Designing a minibinder against a bacterial DUF302 domain-containing protein

The surface the binder covers is a stretch of the target's beta sheet together with the helices and loops that flank it. Aromatic and aliphatic side chains make up much of it, with lysines and glutamates among them. The binder is a helical protein of 91 residues.

Target sequence: MDLKYEVKTDKPFMTAVEDLKKTLSNNSFGVLWELDFKDKLAEKGLDFQGHFKVLEVCNPKQAKEVLEIQVEVGYFLPCKVVVYEKENSVYMGMLRPTSLIGMLKEEKLLSIAEQVEEVIKKALDEAI

Starting binder sequence: SSEKREVVRDFRDRVLEAAENGESEELVEIFESLLEEASETSDEETQVIYLALAINFATGFGFVEDEDLEDIADFVFDSPSFRLIEELAEQ

Modelled complex:
């Protein structure tokens, strides 16, 4: 069982990020917030040699459903998609929402997690 | 399992020590080690713990605007996200 879903691309890092934002949007997931860890560390005078970016992505209808069931899960929502560089290759992926919900034993959220996971996998595949 | 709890405890101890000593480069090295361990571990639940810690830690740098390393550490460890990571580690 894979606890993450991850794809590799030959695209340059920033191209991969921009294309992923487009495929997420095409699948009804907006990017609410993003963090570029290299840039943030540089602002603080720290050097990080890699590239690591977090996108918090959300489908408003699904977010509403989850929060109505269990508002405390909102700290793992919106879903997080990561783009990073390793050994001159670019990877993009997520921790599987179904794995996170499974570890918390919250079965009533599992169906929603499955739907979210399937859509984000599609967006990731399309952005390769 | 005890491995997941040790990962979380070791991470917390390393970050708190580095922050207390003003060792900002050590904080970057801790982050890099989380990513390396996540890629190398064969235990799926432990891998999730490493990745969740890495995301939570990077987020702390994103939200804390001052340069005080102890404020970054406080943000990370007082966050509801960290408490959820601790719950995941207990299961």
């Amino acid at each position: 069982m894979d606890l993450k879903y991850e794809v590799k691309t030959d695209k340059p890092f920033m191209t991969a990020v921009e294309d992923l934002k487009k495929t997420l949007s095409n699948n009804s997931f907006g990017v609410l917030w993003e963090l570029d860890f290299k840039d943030k560390l540089a602002e603080k005078g720290l050097d990080f040699q890699g590239h690591f970016k977090v996108l918090e992505v959300c489908n408003p209808k699904q977010a509403k459903e989850v929060l109505e069931i269990q508002v405390e899960v909102g700290y793992f929502l919106p879903c997080k998609v990561v783009v990073y560089e390793k050994e001159n290759s670019v990877y993009m992926g997520m921790l599987r929402p179904t794995s996170l919900i499974g570890m918390l034993k919250e079965e009533k959220l599992l169906s929603i997690a499955e739907q979210v996971e399937e859509v984000i996998k599609k967006a990731l595949d399309e952005a390769i | 399992s005890s491995e997941k709890r040790e990962v979380v405890r070791d991470f917390r101890d390393r970050v708190l020590e580095a922050a207390e000593n003003g060792e900002s480069e050590e904080l970057v090295e801790i982050f890099e080690s989380l990513l390396e361990e996540a890629s190398e571990t064969s235990d799926e639940e432990t891998q999730v713990i490493y990745l969740a810690l890495a995301i939570n830690f990077a987020t702390g740098f994103g939200f804390v605007e001052d340069e005080d390393l102890e404020d970054i550490a406080d943000f990370v460890f007082d966050s509801p996200s960290f408490r959820l990571i601790e719950e995941l580690a207990e299961q």

Every structure and outcome here is computed, so each verdict reflects a modelled interface and not a laboratory measurement. Each trial changes the binder and is compared with the reference, the best design up to that point.

Trial 1. Q: What follows from E44R in the binder's third helix, together with L88A in its fifth? A: The pair is disfavored by the calculation. In the reference, E44 rests against target M1 and L3 and hydrogen bonds to the M1 backbone, despite the like charge of target D2 nearby. Binder L88 lies on target M103 and L104. The variant cannot be placed reliably. Alanine plausibly gives up useful nonpolar surface, but either change could be responsible.

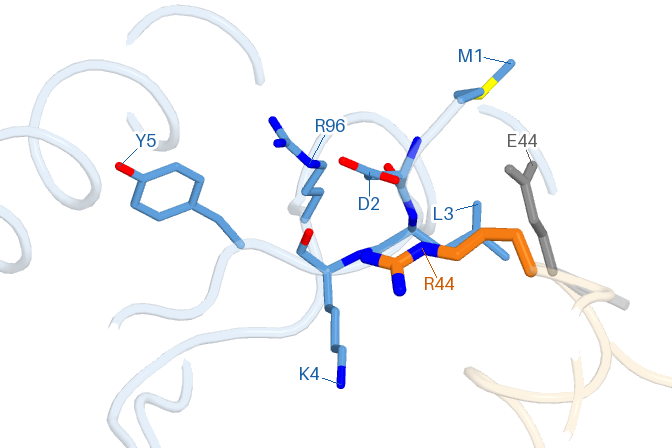
E44R overlaid on the reference pose near target M1, D2 and L3, with the old side chain gray, the new one orange and target residues blue. Here and below, any dashes link polar atoms that lie close in one sampled model; the text goes by what most predictions agree on, which may be fewer bonds.

Trial 2. Q: How does the second helix take F31L and S39Y? A: The calculation disfavors them, and no dependable pose emerges. Binder F31 ordinarily sits among target F37, F48 and F52, while S39 only grazes target K86. Leucine may fill that aromatic cluster less well, or tyrosine may be too bulky where serine was.

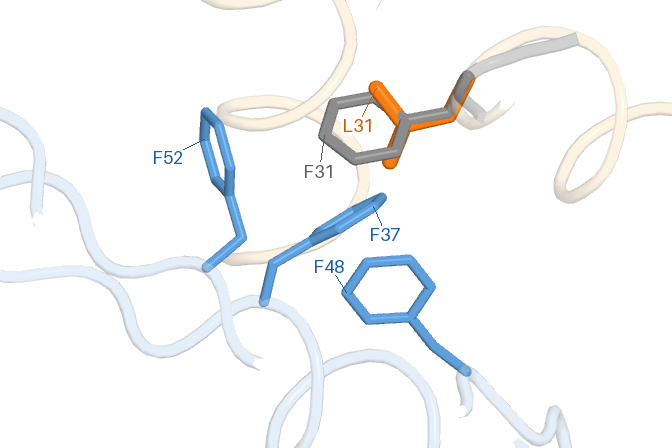
F31L overlaid on the reference pose, with target F37, F48 and F52.

Trial 3. Q: Suppose two third-helix rings each gain a hydroxyl, through F61Y and F63Y? A: The result is about level, and the reference stays. Y61 keeps the contacts of phenylalanine with target F37, L41 and K44. Y63 remains on target W33 and adds a hydrogen bond to target E56, while the backbone bond from binder V64 to target K44 disappears. The gain and loss may offset each other.

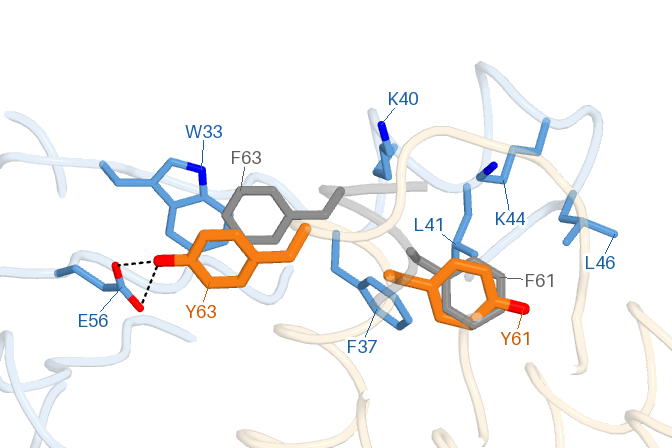
F61Y and F63Y, with target W33, F37, L41, K44 and E56.

Trial 4. Q: What about V64A and E67Q, in the loop after the third helix? A: The calculation is indifferent. A64 hydrogen bonds to target K44 just as valine does, which makes sense for a bond made by the backbone. Q67 gives up the glancing contact of glutamate with target E43 and K44, and binder F57 comes to lie on target F37, with no net benefit.

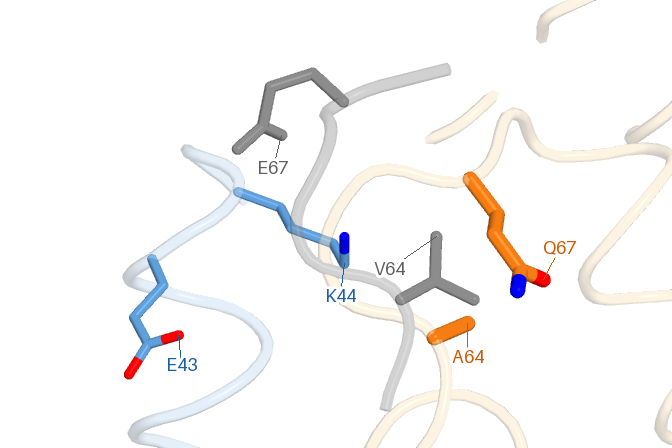
V64A and E67Q beside target E43 and K44.

Trial 5. Q: Where do V28Y in the second helix and E45P in the third lead? A: To a design the calculation disfavors, whose position on the target is uncertain. In the reference, V28 fits against target L41 and L46, and E45 touches target M103. Tyrosine could crowd the leucines, and proline, which lacks a backbone amide hydrogen, could disturb its helix. This trial cannot separate the two.

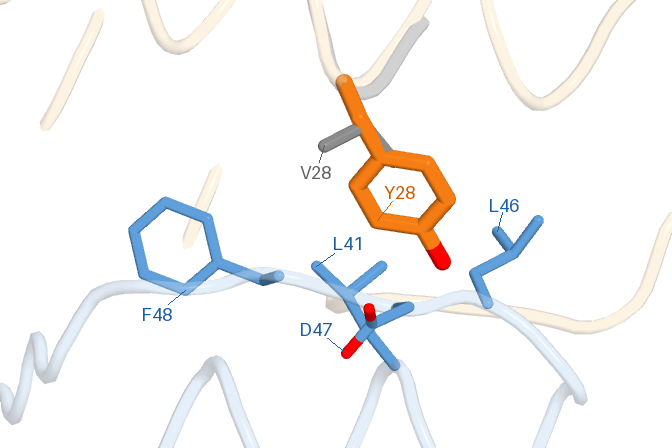
V28Y overlaid on the reference pose near target L41, L46 and F48.

Trial 6. Q: And K4W in the first helix, combined with L51V in the third? A: This combination is disfavored and yields no trustworthy pose. Binder K4 has no lasting contact with the target, whereas L51 leans on target L95. Valine is shorter and less suited to a helix, which may matter, though an effect of tryptophan on the binder's fold cannot be excluded.

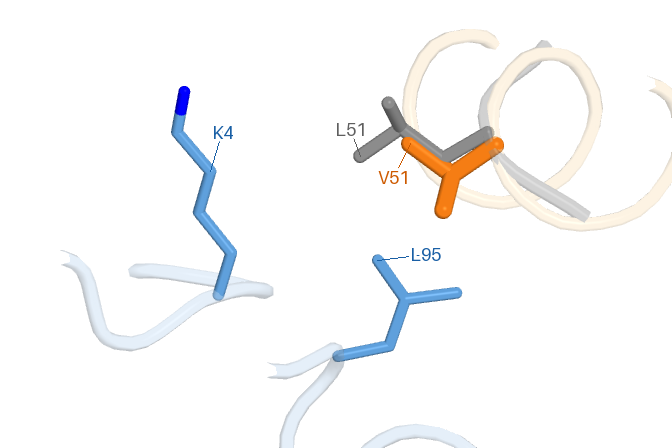
L51V overlaid on the reference pose, with target K4 and L95.

Trial 7. Q: What do E45Y and F63R do at opposite ends of the third helix? A: They are favored by the calculation, and both enter the reference. Position 45 moves from target M103 to L3. R63 keeps the contact with target W33 and adds a salt bridge to target E56, a natural pairing for a long side chain with a positive tip. Binder L51 also gains target K4 and I55 gains target L95, while the V64 backbone bond is lost. The salt bridge is an appealing explanation, but neither change is tested alone.

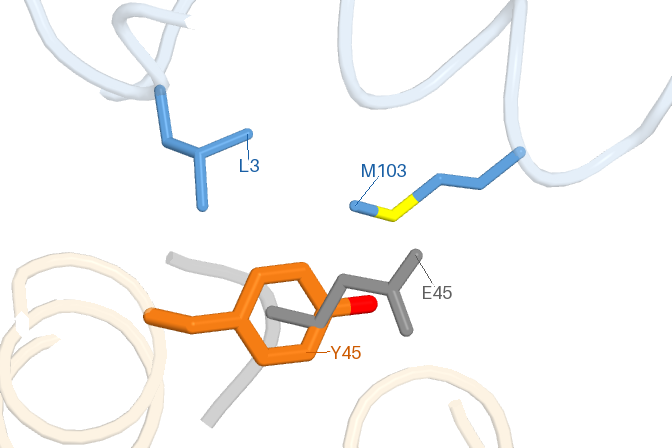
E45Y, with target L3 and M103.

Trial 8. Q: How do E32P in the second helix and E67R in the loop fare? A: The calculation strongly disfavors them, and the complex has no reliable pose. In the reference, E32 lies against target F48 and E67 brushes target K44. Proline could distort the helix right beside binder F31, and arginine would bring positive charge toward a lysine. Either or both may be at fault.

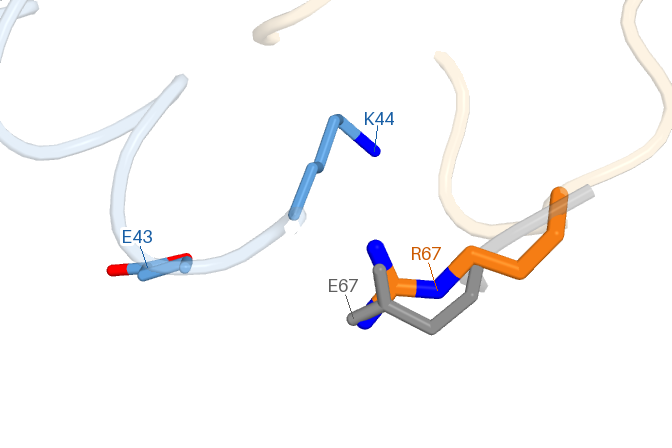
E67R near target E43 and K44.

Trial 9. Q: What happens when E44A and R83L each remove a charge? A: The design is disfavored. A44 escapes the like charge of target D2, but loses the hydrogen bond that E44 now makes to the target L3 backbone and only skims target M1. In the fifth helix, L83 drops a faint contact with target Y75. Binder Q47 gains a hydrogen bond to target K4, while L51 loses that lysine and I55 loses target L95. The lost contacts seem to outweigh any relief from repulsion.

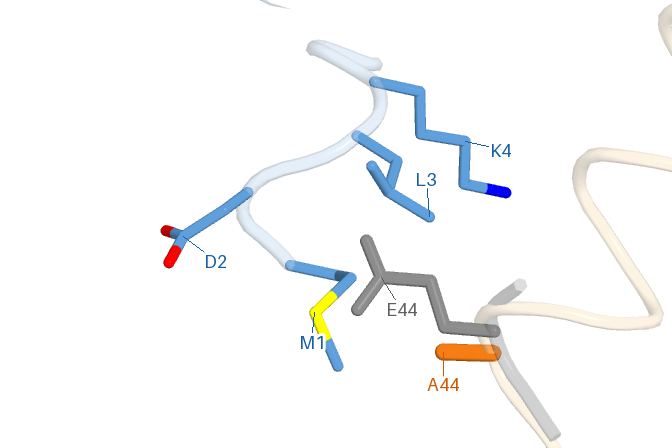
E44A beside target M1, D2, L3 and K4.

Trial 10. Q: What does L35M do by itself in the second helix? A: It is strongly favored by the calculation and joins the reference. Leucine touches target F52; methionine keeps that contact and extends to target Y84, although binder V28 loses target F48. As the only change, it earns the credit. Its flexible, unbranched, sulfur-containing chain probably fits between the aromatic rings better than a forked leucine can.

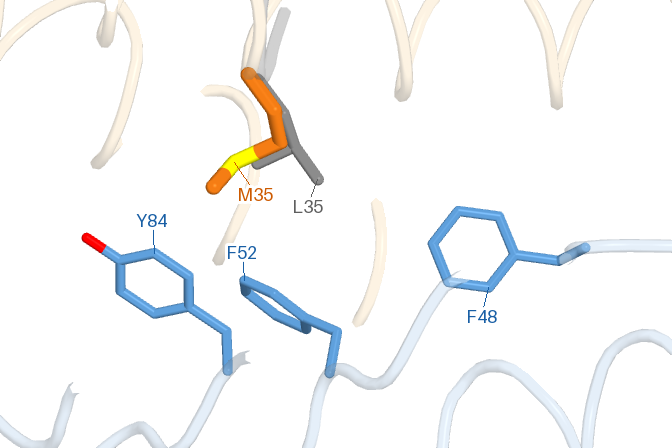
L35M among target F48, F52 and Y84.

Trial 11. Q: Next come F57I in the third helix and E67D in the loop; what is the verdict? A: The calculation favors the pair, and both are carried forward. Neither residue at position 57 holds a steady target contact. D67, however, forms a salt bridge with target K44, which E67 does not. Binder V28 loses target L46, and D66 loses its backbone bond to the lysine. The shorter acid may position its charge better, though isoleucine could contribute from within the binder.

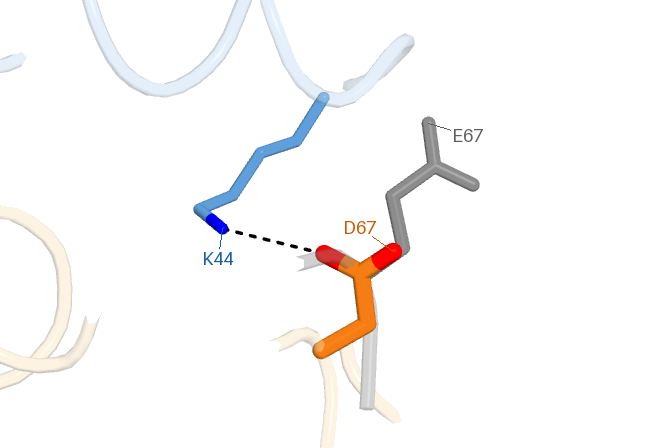
E67D with target K44.

Trial 12. Q: How does L51M in the third helix compare? A: It is neither favored nor disfavored, so leucine stays. The side chain trades contact with target K4 for contact with target Y84. This looks like an even exchange, and shows that bringing a methionine to that tyrosine is not automatically a gain.

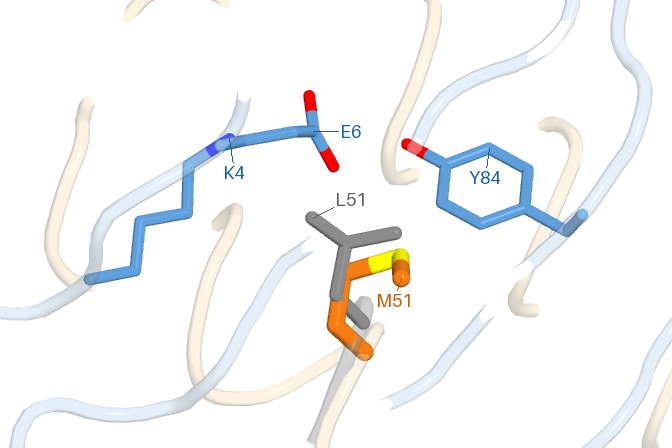
L51M near target K4, E6 and Y84.

Trial 13. Q: What is the effect of E36L in the second helix? A: Essentially none, by the calculation. Glutamate is only in passing contact with target K86, and leucine finds no steady partner. A nonpolar side chain presumably offers little when it has nothing to rest against.

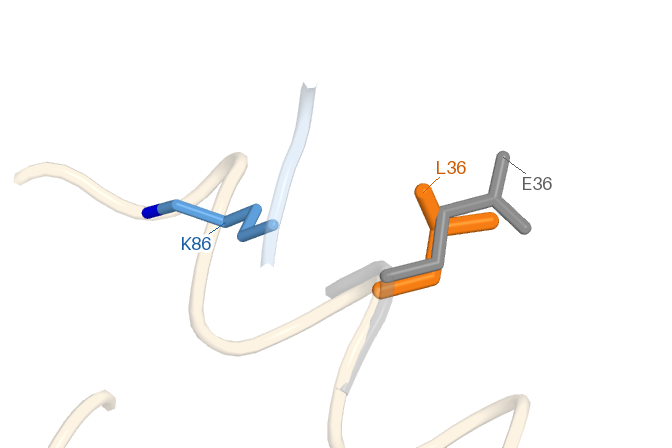
E36L near target K86.

Trial 14. Q: What if glutamine goes into two places, as M35Q and R63Q? A: The calculation disfavors the result. Q35 still touches target F52 but no longer Y84. Q63 still touches target W33 but cannot make the salt bridge to E56. Glutamine has useful length, yet is more polar than methionine and lacks the charge of arginine. Both losses plausibly count, in unknown proportion.

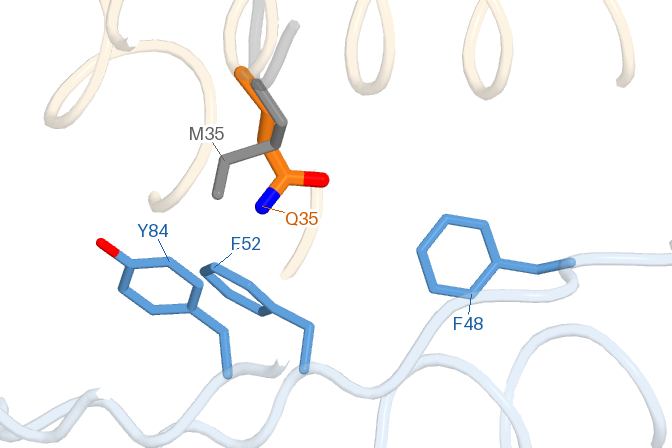
M35Q among target F48, F52 and Y84.

Trial 15. Q: How do Y45D and I55T play out in the third helix? A: They are favored by the calculation, and the reference takes both. Y45 lies on target M1 and L3, which D45 merely brushes. I55 presses on target V82, whereas T55 lightly touches target F52, V54 and V82. Elsewhere, binder L51 gains target Y84, S24 loses target L46, and E44 is no longer close to target D2. Smaller side chains may let the helix settle differently, but the contacts at the changed positions do not themselves explain the gain.

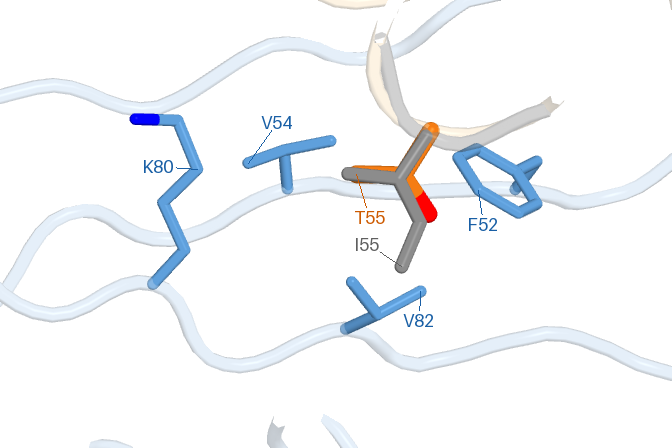
I55T with target F52, V54, K80 and V82.

Trial 16. Q: Staying in that helix, what about T46V and N56D? A: The calculation sees no real difference, and neither is kept. These binder positions have no steady contact with the target before or after. Both changes roughly preserve side-chain shape, so the interface probably has little to respond to.

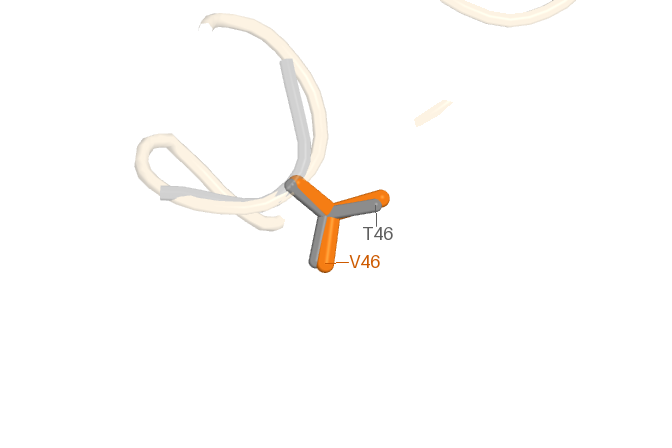
T46V, with no target residue close enough to be drawn.

Trial 17. Q: What comes of F31W in the second helix and G62K in the third? A: They are strongly disfavored. W31 meets the same target F37, F48 and F52 as phenylalanine. Glycine only grazes target W33, L35 and K40, whereas K62 presses on them and hydrogen bonds to the target E34 backbone. Binder P80 gains target Y75, but E32 loses target F48 and T59 loses target W33. The added bulk may pry neighbors away, and K62 puts a positive charge by a target lysine. New contacts need not mean a better fit.

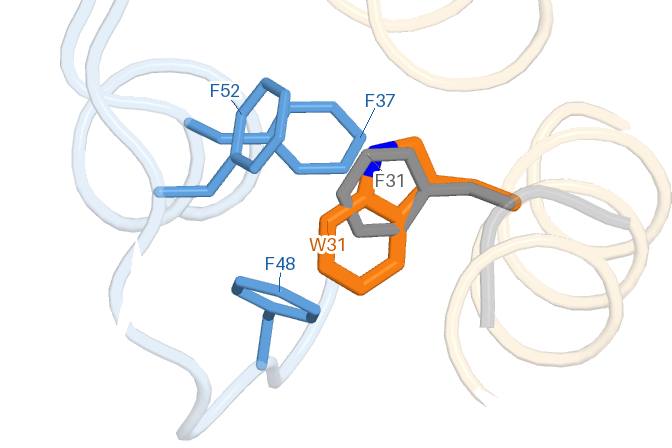
F31W among target F37, F48 and F52.

Trial 18. Q: How does the design respond to F31Y, with L84A in the fifth helix? A: The calculation disfavors it. Y31 keeps target F37, F48 and F52 as neighbors, but brings a hydroxyl into a nonpolar setting. Binder L84 covers target S99, L100 and M103, while A84 touches target M103 and L104. A poorly accommodated hydroxyl or the reduced nonpolar bulk could each explain the decline.

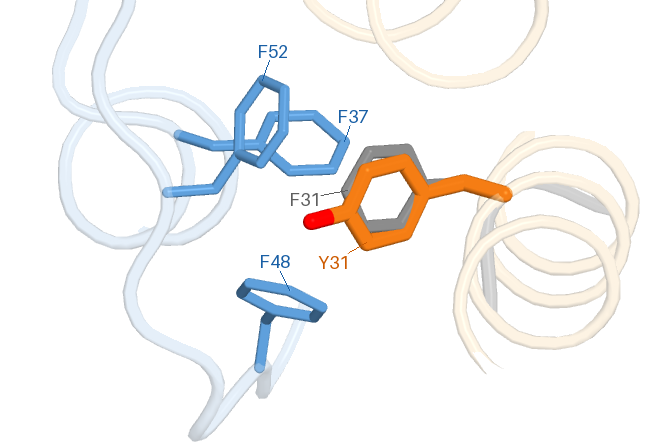
F31Y among target F37, F48 and F52.

The best design overall is the reference set in trial 15. It differs from the start by L35M, E45D, I55T, F57I, F63R and E67D, and the calculation favors it by a large margin, with a confidently predicted interface.

Final binder sequence: SSEKREVVRDFRDRVLEAAENGESEELVEIFESLMEEASETSDEDTQVIYLALATNIATGFGRVEDDDLEDIADFVFDSPSFRLIEELAEQ

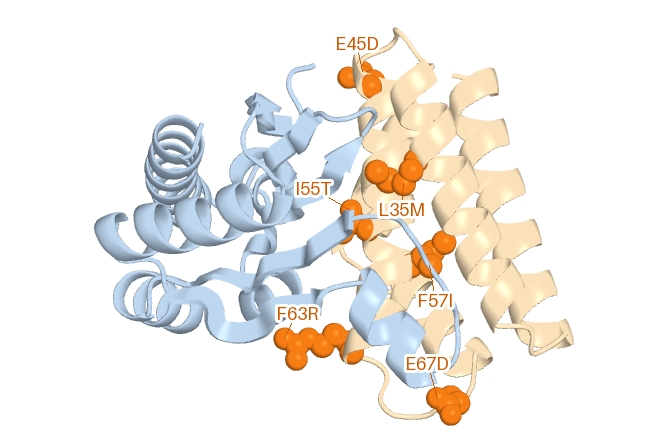
The final complex, with the target pale blue, the binder pale orange and the side chains that differ from the start shown as orange spheres.

What does this target want from a binder? The predictions favor close nonpolar packing over its aromatic residues. The clearest evidence is for methionine at binder position 35, spanning target F52 and Y84. Beside it, F31 sits among target F37, F48 and F52; every replacement there is disfavored, although each comes with a second change. Binder V28, A58 and F61 extend this core over target F37 and L41, and tyrosine appears acceptable at 61. Binder V48 and L51 cover the strand around target K4, with methionine tolerated at 51. Leucines at binder positions 84 and 88 cover target L100 and M103, and target M1 and L3, respectively.

Around that core, the predictions favor complementary charges: arginine at binder position 63, lying on target W33 and paired with E56, and aspartate at 67, paired with target K44. Binder E36 also pairs with target K86 in the final model, though replacing it earlier makes little difference. Small polar side chains at 45 and 55 are favored together.

On the evidence of paired changes, the predictions argue against prolines in the contacting helices, extra bulk at binder positions 28, 31 and 62, positive charge facing target lysines, and trimming the leucines at 51, 84 and 88. Changes that find no partner on the target usually bring no predicted benefit.